# Interface changes in a nanobody designed against a (p)ppGpp synthase/HD superfamily hydrolase

The starting design was a nanobody (VHH) modelled against a (p)ppGpp synthase/HD superfamily hydrolase from Hyphomicrobiales. It sat across several target loops and the helices next to them, using all three CDRs and part of its framework. All structures were computed, and each reported shift in binding came from a prediction of the variant's interface, not from a measurement.

Target sequence: MTYEAQLKKAIDIATKAHEGQSSKTGGPFIDHVRRVAEHVTGEDETLVAWLHDVVEKGPGWTFERLREEGFSQRVIDAVDAMSKRDGEDYFDFVRRSIESPLARPVKRADLTDNLAQMRQMGGDGGKFAEGLRILGETYPA

Starting nanobody: QVQLVESGGGLVQAGGSLRLSCAASGFTNGIYIMAWYRQAPGKEREWVAAIMSKTGSTKYADSVKGRFTISRDNAKNTVYLQMNSLKPEDTAVYYCYVEDYDDYWGQGTQVTVSA

Co-folded model of the target and the binder:
Amino acid sequence: MTYEAQLKKAIDIATKAHEGQSSKTGGPFIDHVRRVAEHVTGEDETLVAWLHDVVEKGPGWTFERLREEGFSQRVIDAVDAMSKRDGEDYFDFVRRSIESPLARPVKRADLTDNLAQMRQMGGDGGKFAEGLRILGETYPA
Amino acid sequence: QVQLVESGGGLVQAGGSLRLSCAASGFTNGIYIMAWYRQAPGKEREWVAAIMSKTGSTKYADSVKGRFTISRDNAKNTVYLQMNSLKPEDTAVYYCYVEDYDDYWGQGTQVTVSA
């Protein structure tokens, strides 16, 4: 499957999976996903960005279902790294995500978008600012 | 041990008012954002309003602007939704949402607005 076919499929999956979902600050959740995808480079990073919340937030989606759709194990493993597990400490989750070289730039874009959305509401960034600090200390520029 | 206790739902005539409350307890981290969502029968859950816990900044869905007011009592970790000028289309189960490092949902409280 070509990258273009994979990208079209990833966008279609994410759009359907997040249909009707709102972000915690309002607006369609798919807009967050699109902004994250727009802020990464590389083909696999872009696929991961579109899919990064599909398993966590999309009804009926699993990593095996993503494999059945034809995504590579490399992409699926990075989406898994981006997916918080039940009972996982939030900062342990951040550290796990950034250990994946493929997920790391996607996680950076994800945290950056969440931070920007929170600051637009007048917040101090909270856990998202701390997540970016952890990433920057672990993987300096 | 985290608990969200919602109250204030009920039956009201169109044009009437209700005040919803959600008391949050058991959080070991600082609460970051509190929000209300609603779900009408046969529809997806929709975001209604949010308040930033630290700054008190608020945001509203267009469908409720000017009619609904979200507020918070910081000392009680309680979020309120004052709903004025209620319409039949506001009929839904209203859910409290609270986030610290994790996200939490209340059980929902029914609001029914009769014509």

Residues were numbered sequentially along each chain, not by an antibody scheme. In CDR1, Tyr32 lay against target Met118, Gly125, Gly126 and Phe128, and Ile33 against target Lys24 and Met118. CDR2 followed the target from Met118 to Asp124, while framework Trp47 covered the loop around target Lys24. In CDR3, Glu99 formed salt bridges with target Lys24 and Lys127, Tyr101 rested on target Tyr90, Phe91 and Lys127, and Asp102 paired with target Lys84.

Each variant was made from the best design so far, called the template, and compared with it. All changes were in the nanobody.

## CDR2 and the edge of CDR3

Changing Thr55 to Ile and Asp100 to Thr gave a variant predicted to bind more weakly. Ile55 still touched target Gly122 but, having no hydroxyl, lost the hydrogen bond to its backbone. Position 100 only grazed target Lys127 with either side chain. Nanobody Tyr32 also lost its contacts with target Gly125 and Phe128, so the cost may have extended beyond the changed sites.

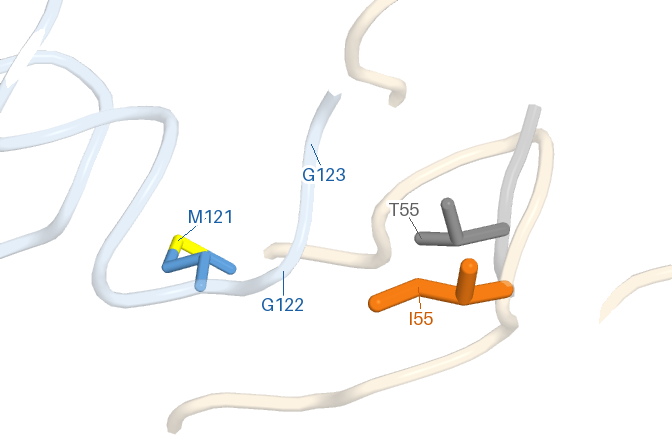
Thr55 to Ile beside target Met121, Gly122 and Gly123, with the old side chain gray, the new one orange and target residues blue. Only one of the repeated predictions is pictured each time, with dashes for its possible hydrogen bonds; the description keeps to bonds found in a majority of the models.

Lys59 to Asn, made alone in CDR2, weakened predicted binding. Like the lysine, Asn59 hydrogen-bonded to the backbone of target Thr25 and lay against target Met121. Nanobody Tyr32 lost contact with target Phe128, but the contacts offered no clear explanation.

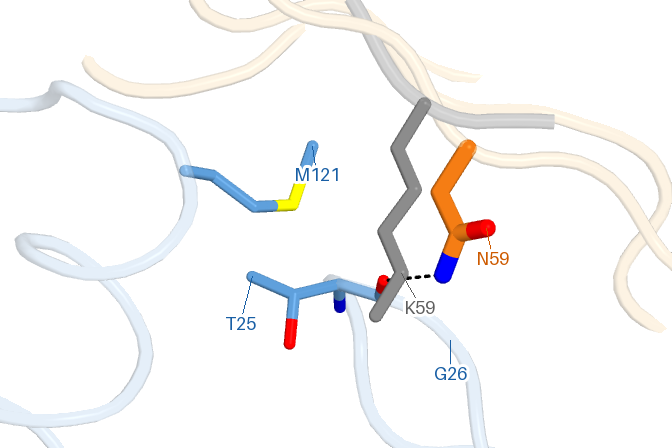
Lys59 to Asn with target Thr25, Gly26 and Met121.

A variant combining Lys59 to Ile with Asp102 to Phe was predicted to bind much more weakly. It could not be placed reliably on the target, so its contacts were unknown. Hydrophobic side chains could supply neither the earlier hydrogen bond to target Thr25 nor the salt bridge with target Lys84, and either loss might have contributed.

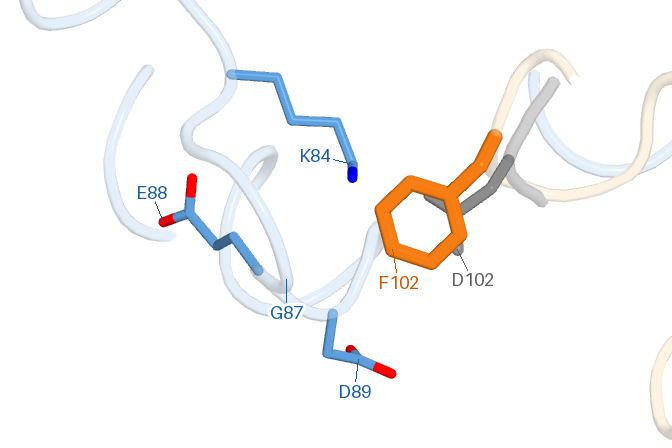
Asp102 to Phe, laid onto the template's pose, near target Lys84, Glu88 and Asp89.

## CDR1 and the glycine-rich target loop

With Tyr32 to Leu and Thr55 to Tyr, the nanobody was predicted to bind more weakly. Leu32 touched only target Lys127, giving up the tyrosine's broader packing and its hydrogen bond to the backbone of target Gly125. Tyr55 stayed against target Gly122 without the threonine's hydrogen bond. Each change thus removed a bond to the target backbone, a plausible source of the decline.

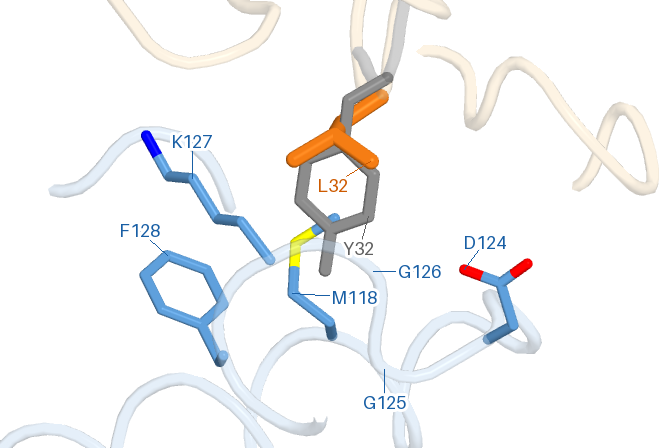
Tyr32 to Leu with target Met118 and the stretch from Asp124 to Phe128.

The next variant joined Tyr32 to Asp with Lys59 to Asn and was predicted to bind much more tightly. Asp32 fitted against target Met118, Gly123 and Asp124 and hydrogen-bonded to the backbone of Asp124 and Gly125. Glycine-rich loops leave their backbone amides accessible, and a short carboxylate is well suited to accepting hydrogen bonds from them. The gain came despite the loss of salt bridges from nanobody Lys54 to target Asp124 and from nanobody Asp102 to target Lys84.

Asn59 kept the lysine's contacts and had been unfavorable alone, so the improvement pointed to Asp32. Both changes were carried forward in the new template.

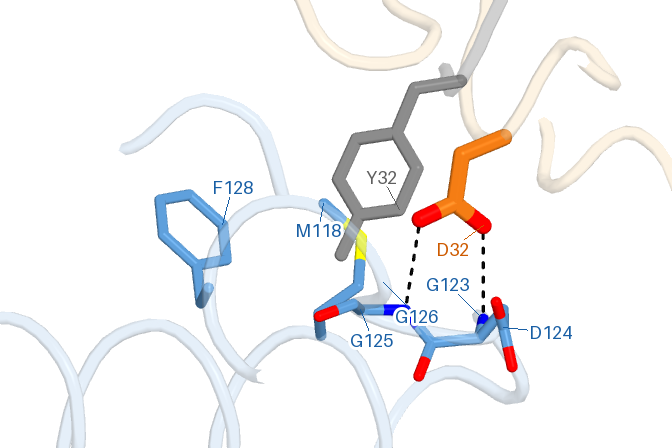
Tyr32 to Asp with target Met118, Gly123, Asp124 and Gly125.

Reversing the charge, Asp32 to Lys, made predicted binding much weaker. Lys32 formed a salt bridge with target Asp124 but lost the backbone hydrogen bonds and the packing against target Met118 and Gly123. The fit to the loop's backbone apparently mattered more than complementing its acidic side chain.

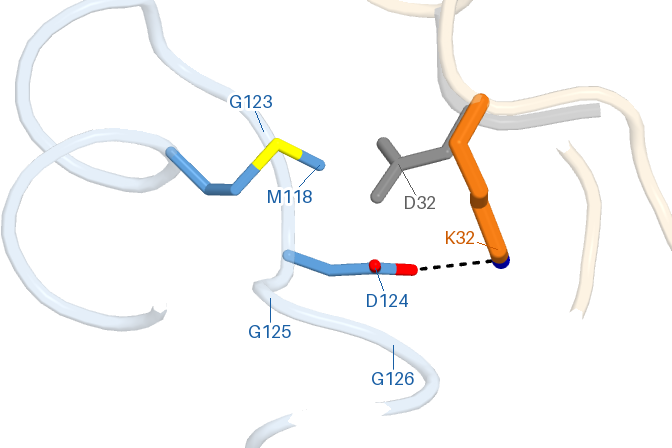
Asp32 to Lys with target Met118 and the stretch from Gly123 to Gly126.

## CDR1 and CDR3 around the target lysines

Ile33 to Phe together with Tyr101 to Thr produced a variant expected to bind much more weakly. No dependable binding arrangement emerged. In the template, Ile33 had touched target Lys24 and Met118, and Tyr101 had covered target Phe91 and Gly126. A ring may have crowded the first site, or threonine may have been too small for the second, but the effects could not be separated.

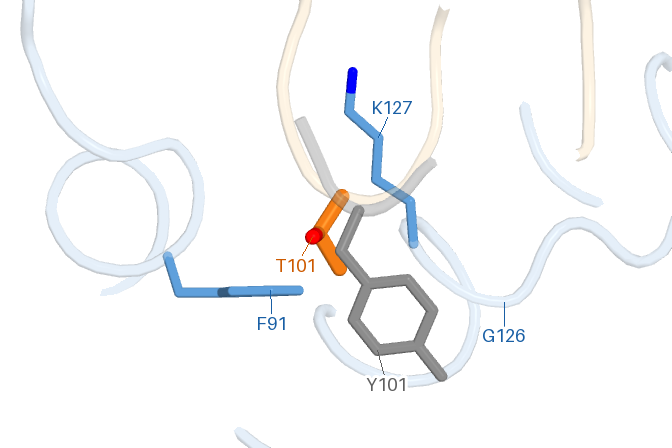
Tyr101 to Thr, overlaid on the template's pose, with target Phe91, Gly126 and Lys127.

Predicted binding was also much weaker after changing Asp32 to Ser and Glu99 to Gly. Ser32 merely brushed target Met118 and made no hydrogen bonds to the loop. Gly99, lacking a side chain, had no lasting contact where glutamate had bridged target Lys24 and Lys127. New contacts elsewhere, including a restored salt bridge from nanobody Lys54 to target Asp124, evidently did not compensate.

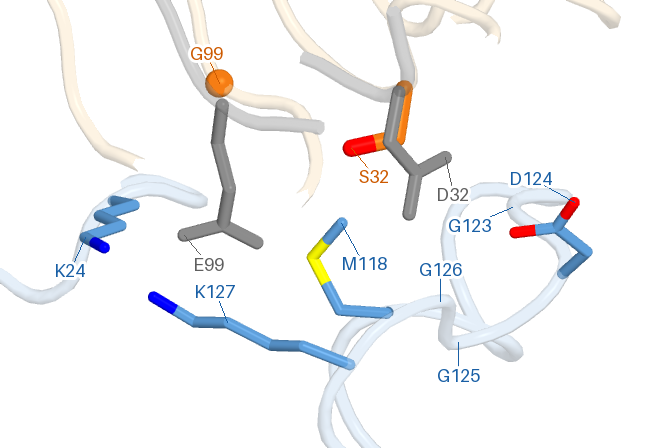
Asp32 to Ser and Glu99 to Gly with target Lys24, Met118, Asp124 and Lys127.

When Asp32 to Asn was paired with Asp102 to Asn, the variant was predicted to bind much more weakly. Asn102 removed a negative charge that had sat near target Asp89, but made only glancing contacts. Asn32, although nearly the shape of aspartate, lost the hydrogen bonds to target Asp124 and Gly125. This suggested that charge helped hold residue 32 against the backbone, though the second change left the cause uncertain.

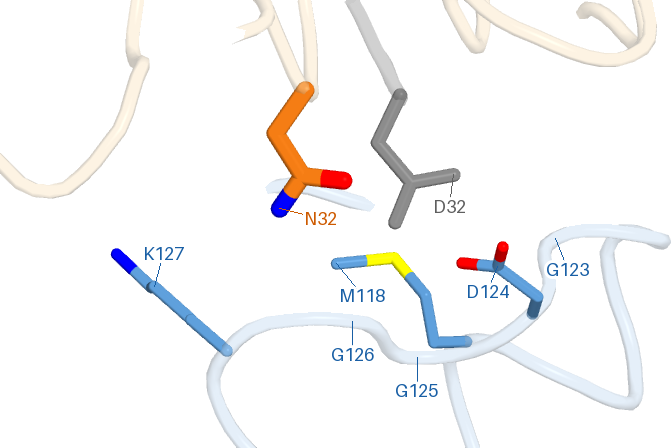
Asp32 to Asn with target Met118 and the stretch from Gly123 to Lys127.

Returning Asp32 to Tyr while shortening Glu99 to Asp led to much weaker predicted binding. The modelled placement was too uncertain to assign contacts. Tyrosine had already fared worse than aspartate at position 32, so the variant did not establish whether a shorter acid at 99 could serve the target lysines.

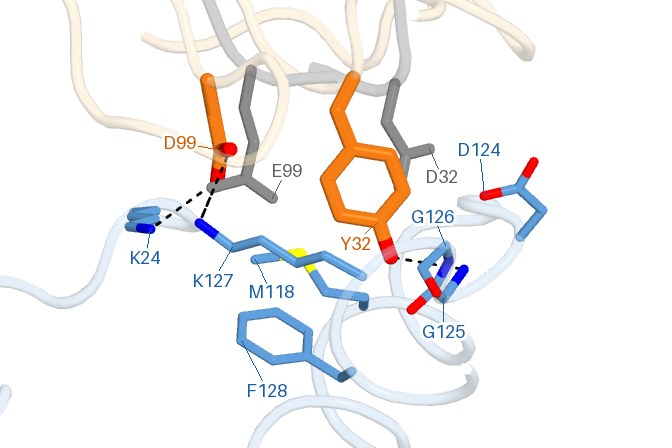
Asp32 to Tyr and Glu99 to Asp with target Lys24, Met118, Lys127 and Phe128.

With Ile33 to Leu as its only change, the nanobody was predicted to bind more tightly. Leu33 touched the same target residues, Lys24 and Met118, and the new contacts arose in CDR3. Tyr101 reached target Glu130, Asp102 hydrogen-bonded to the backbone of target Tyr90, and Asp103 formed a salt bridge with target Lys127. Moving the side chain's branch point may have let the nanobody settle differently. This variant became the template.

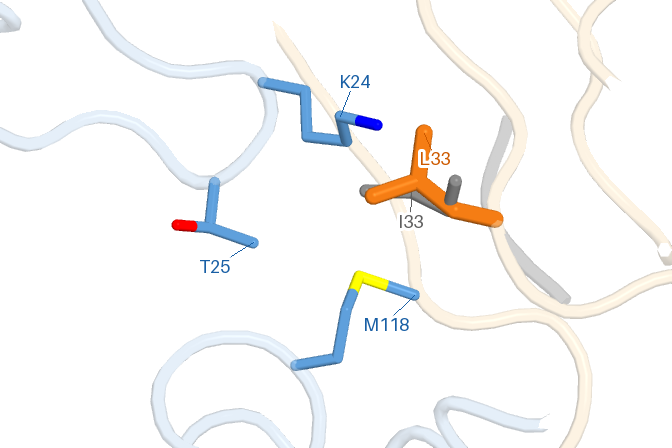
Ile33 to Leu with target Lys24, Thr25 and Met118.

Asp32 to Phe, combined with Tyr97 to Leu in CDR3, greatly weakened predicted binding. Phe32 had no polar group to offer the loop backbone and lay against target Lys127 instead. Leu97 made firmer contact with target Lys24 than the tyrosine had, but nanobody Leu33 left target Met118, and nanobody Tyr101 left target Gly126 and Glu130. The added hydrophobic contact seemed a poor exchange for these losses.

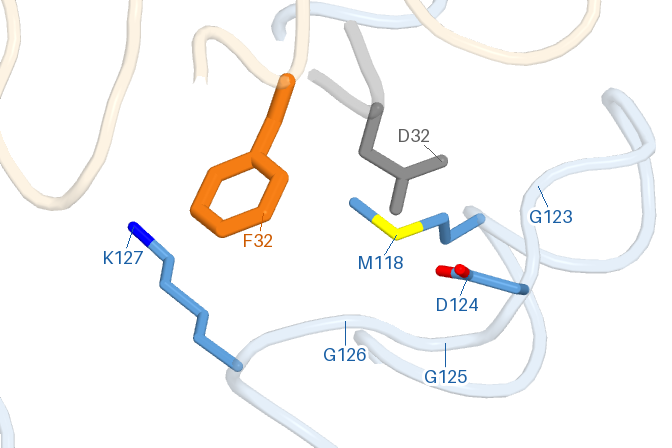
Asp32 to Phe with target Met118, Asp124, Gly125 and Lys127.

A variant carrying Glu99 to Phe and Tyr101 to Val was predicted to bind much more weakly. Phe99 packed broadly against target Lys24, Met118, Lys127 and Phe128, but could not form salt bridges. Val101 made a backbone hydrogen bond to target Lys127 while losing the ring's contacts with target Phe91, Gly126 and Glu130. Covering the lysines without matching their charge was probably costly, as removing the tyrosine ring may have been.

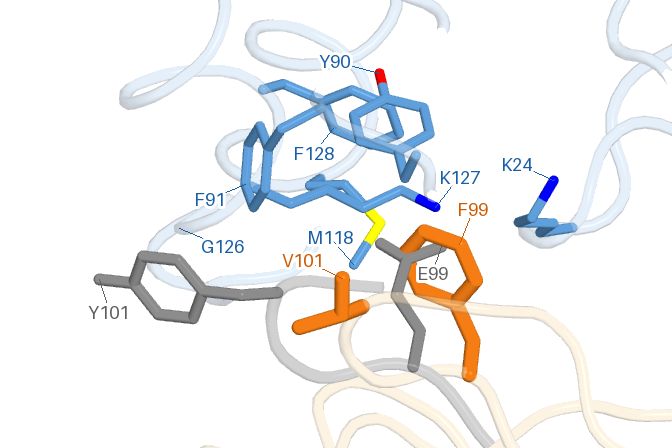
Glu99 to Phe and Tyr101 to Val with target Lys24, Phe91, Met118 and Lys127.

Changing Asp32 to Tyr and Glu99 to Leu likewise gave much weaker predicted binding, and the complex could not be modelled with confidence. The variant lacked the carboxylates that had engaged the target's glycine-rich loop and its Lys24 and Lys127. Their individual shares in the result were unknown.

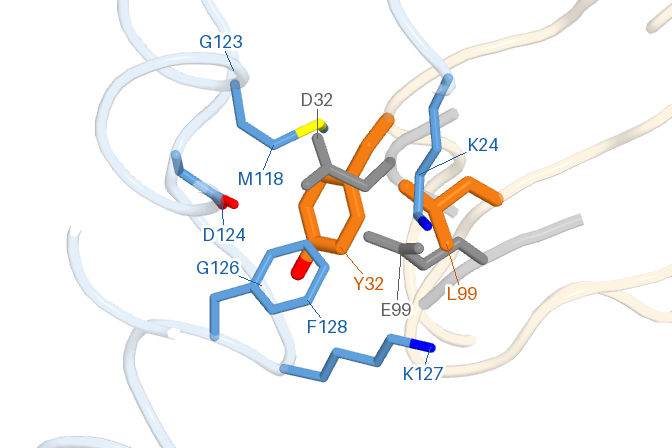
Asp32 to Tyr and Glu99 to Leu with target Lys24, Met118, Asp124 and Lys127.

## The start of CDR2 and the CDR3 rim

After Ala50 was changed to Gln, the nanobody was predicted to bind much more weakly. The alanine had made only faint contact with target Lys24, and the variant yielded no trustworthy placement. Crowding by the longer, polar side chain was a possible cause, but there were no contacts to confirm it.

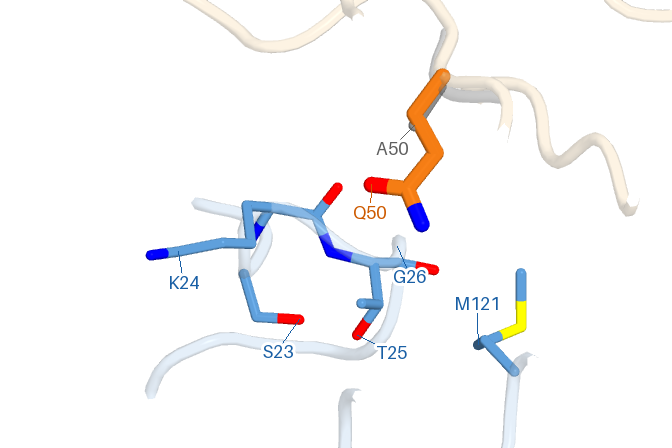
Ala50 to Gln, superimposed on the template's pose, with target Lys24, Thr25 and Met121.

Met52 to Ile together with Asp102 to Gln gave a variant predicted to bind more tightly, and both changes were kept. Ile52 stayed against target Met121, Gly122 and Gly123, though it no longer reached Met118. Gln102 replaced the like-charge approach to target Asp89 with a hydrogen bond, retained the bond to the backbone of target Tyr90, and also packed against that residue. Relief of repulsion was a reasonable explanation, but neither change was tested alone.

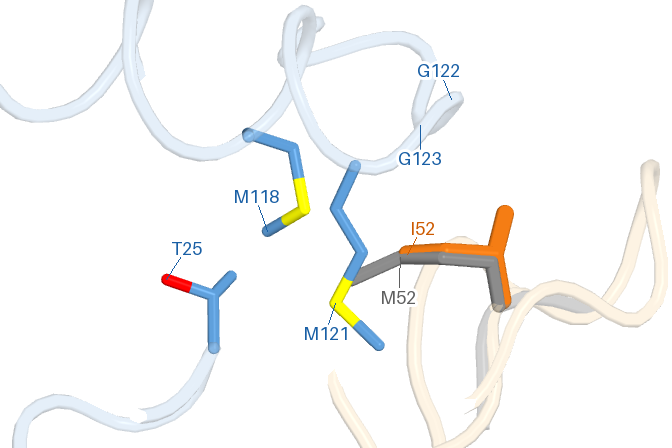
Met52 to Ile with target Met118, Met121, Gly122 and Gly123.

## The whole interface

That last variant was the best overall and was predicted to bind much more tightly than the starting design. It carried Tyr32 to Asp, Ile33 to Leu, Met52 to Ile, Lys59 to Asn and Asp102 to Gln.

Final nanobody: QVQLVESGGGLVQAGGSLRLSCAASGFTNGIDLMAWYRQAPGKEREWVAAIISKTGSTNYADSVKGRFTISRDNAKNTVYLQMNSLKPEDTAVYYCYVEDYQDYWGQGTQVTVSA

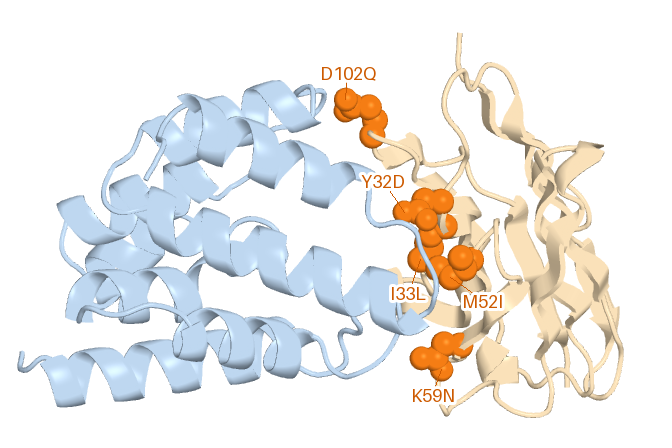
The final complex, with the target pale blue, the nanobody pale orange and side chains that differ from the start as orange spheres.

The predictions most clearly favored aspartate at nanobody position 32, bonded to the backbone of target Asp124 and Gly125, and they preferred leucine to isoleucine at 33, beside target Met118. The favored designs also kept Glu99 between target Lys24 and Lys127 and the aromatic Tyr101 against target Phe91, although those positions were altered only alongside others. An aliphatic Ile52 on the glycine-rich loop and a neutral, hydrogen-bonding Gln102 by target Asp89 were favored as a pair. Nanobody Trp47, Ser57 and Asn59 supplied further bonds to the target backbone, and Asp103 paired with target Lys127, though Asn59 showed no benefit of its own.

The predictions disfavored lysine at nanobody position 32, despite its salt bridge, and glutamine in place of the small Ala50. They also went against combinations that put an uncharged residue at 32 or 99, removed the ring at 101, or replaced Thr55 with a bulkier side chain. Overall, they favored short polar groups fitted to the target's exposed backbone and acidic partners for its Lys24 and Lys127 over added hydrophobic bulk.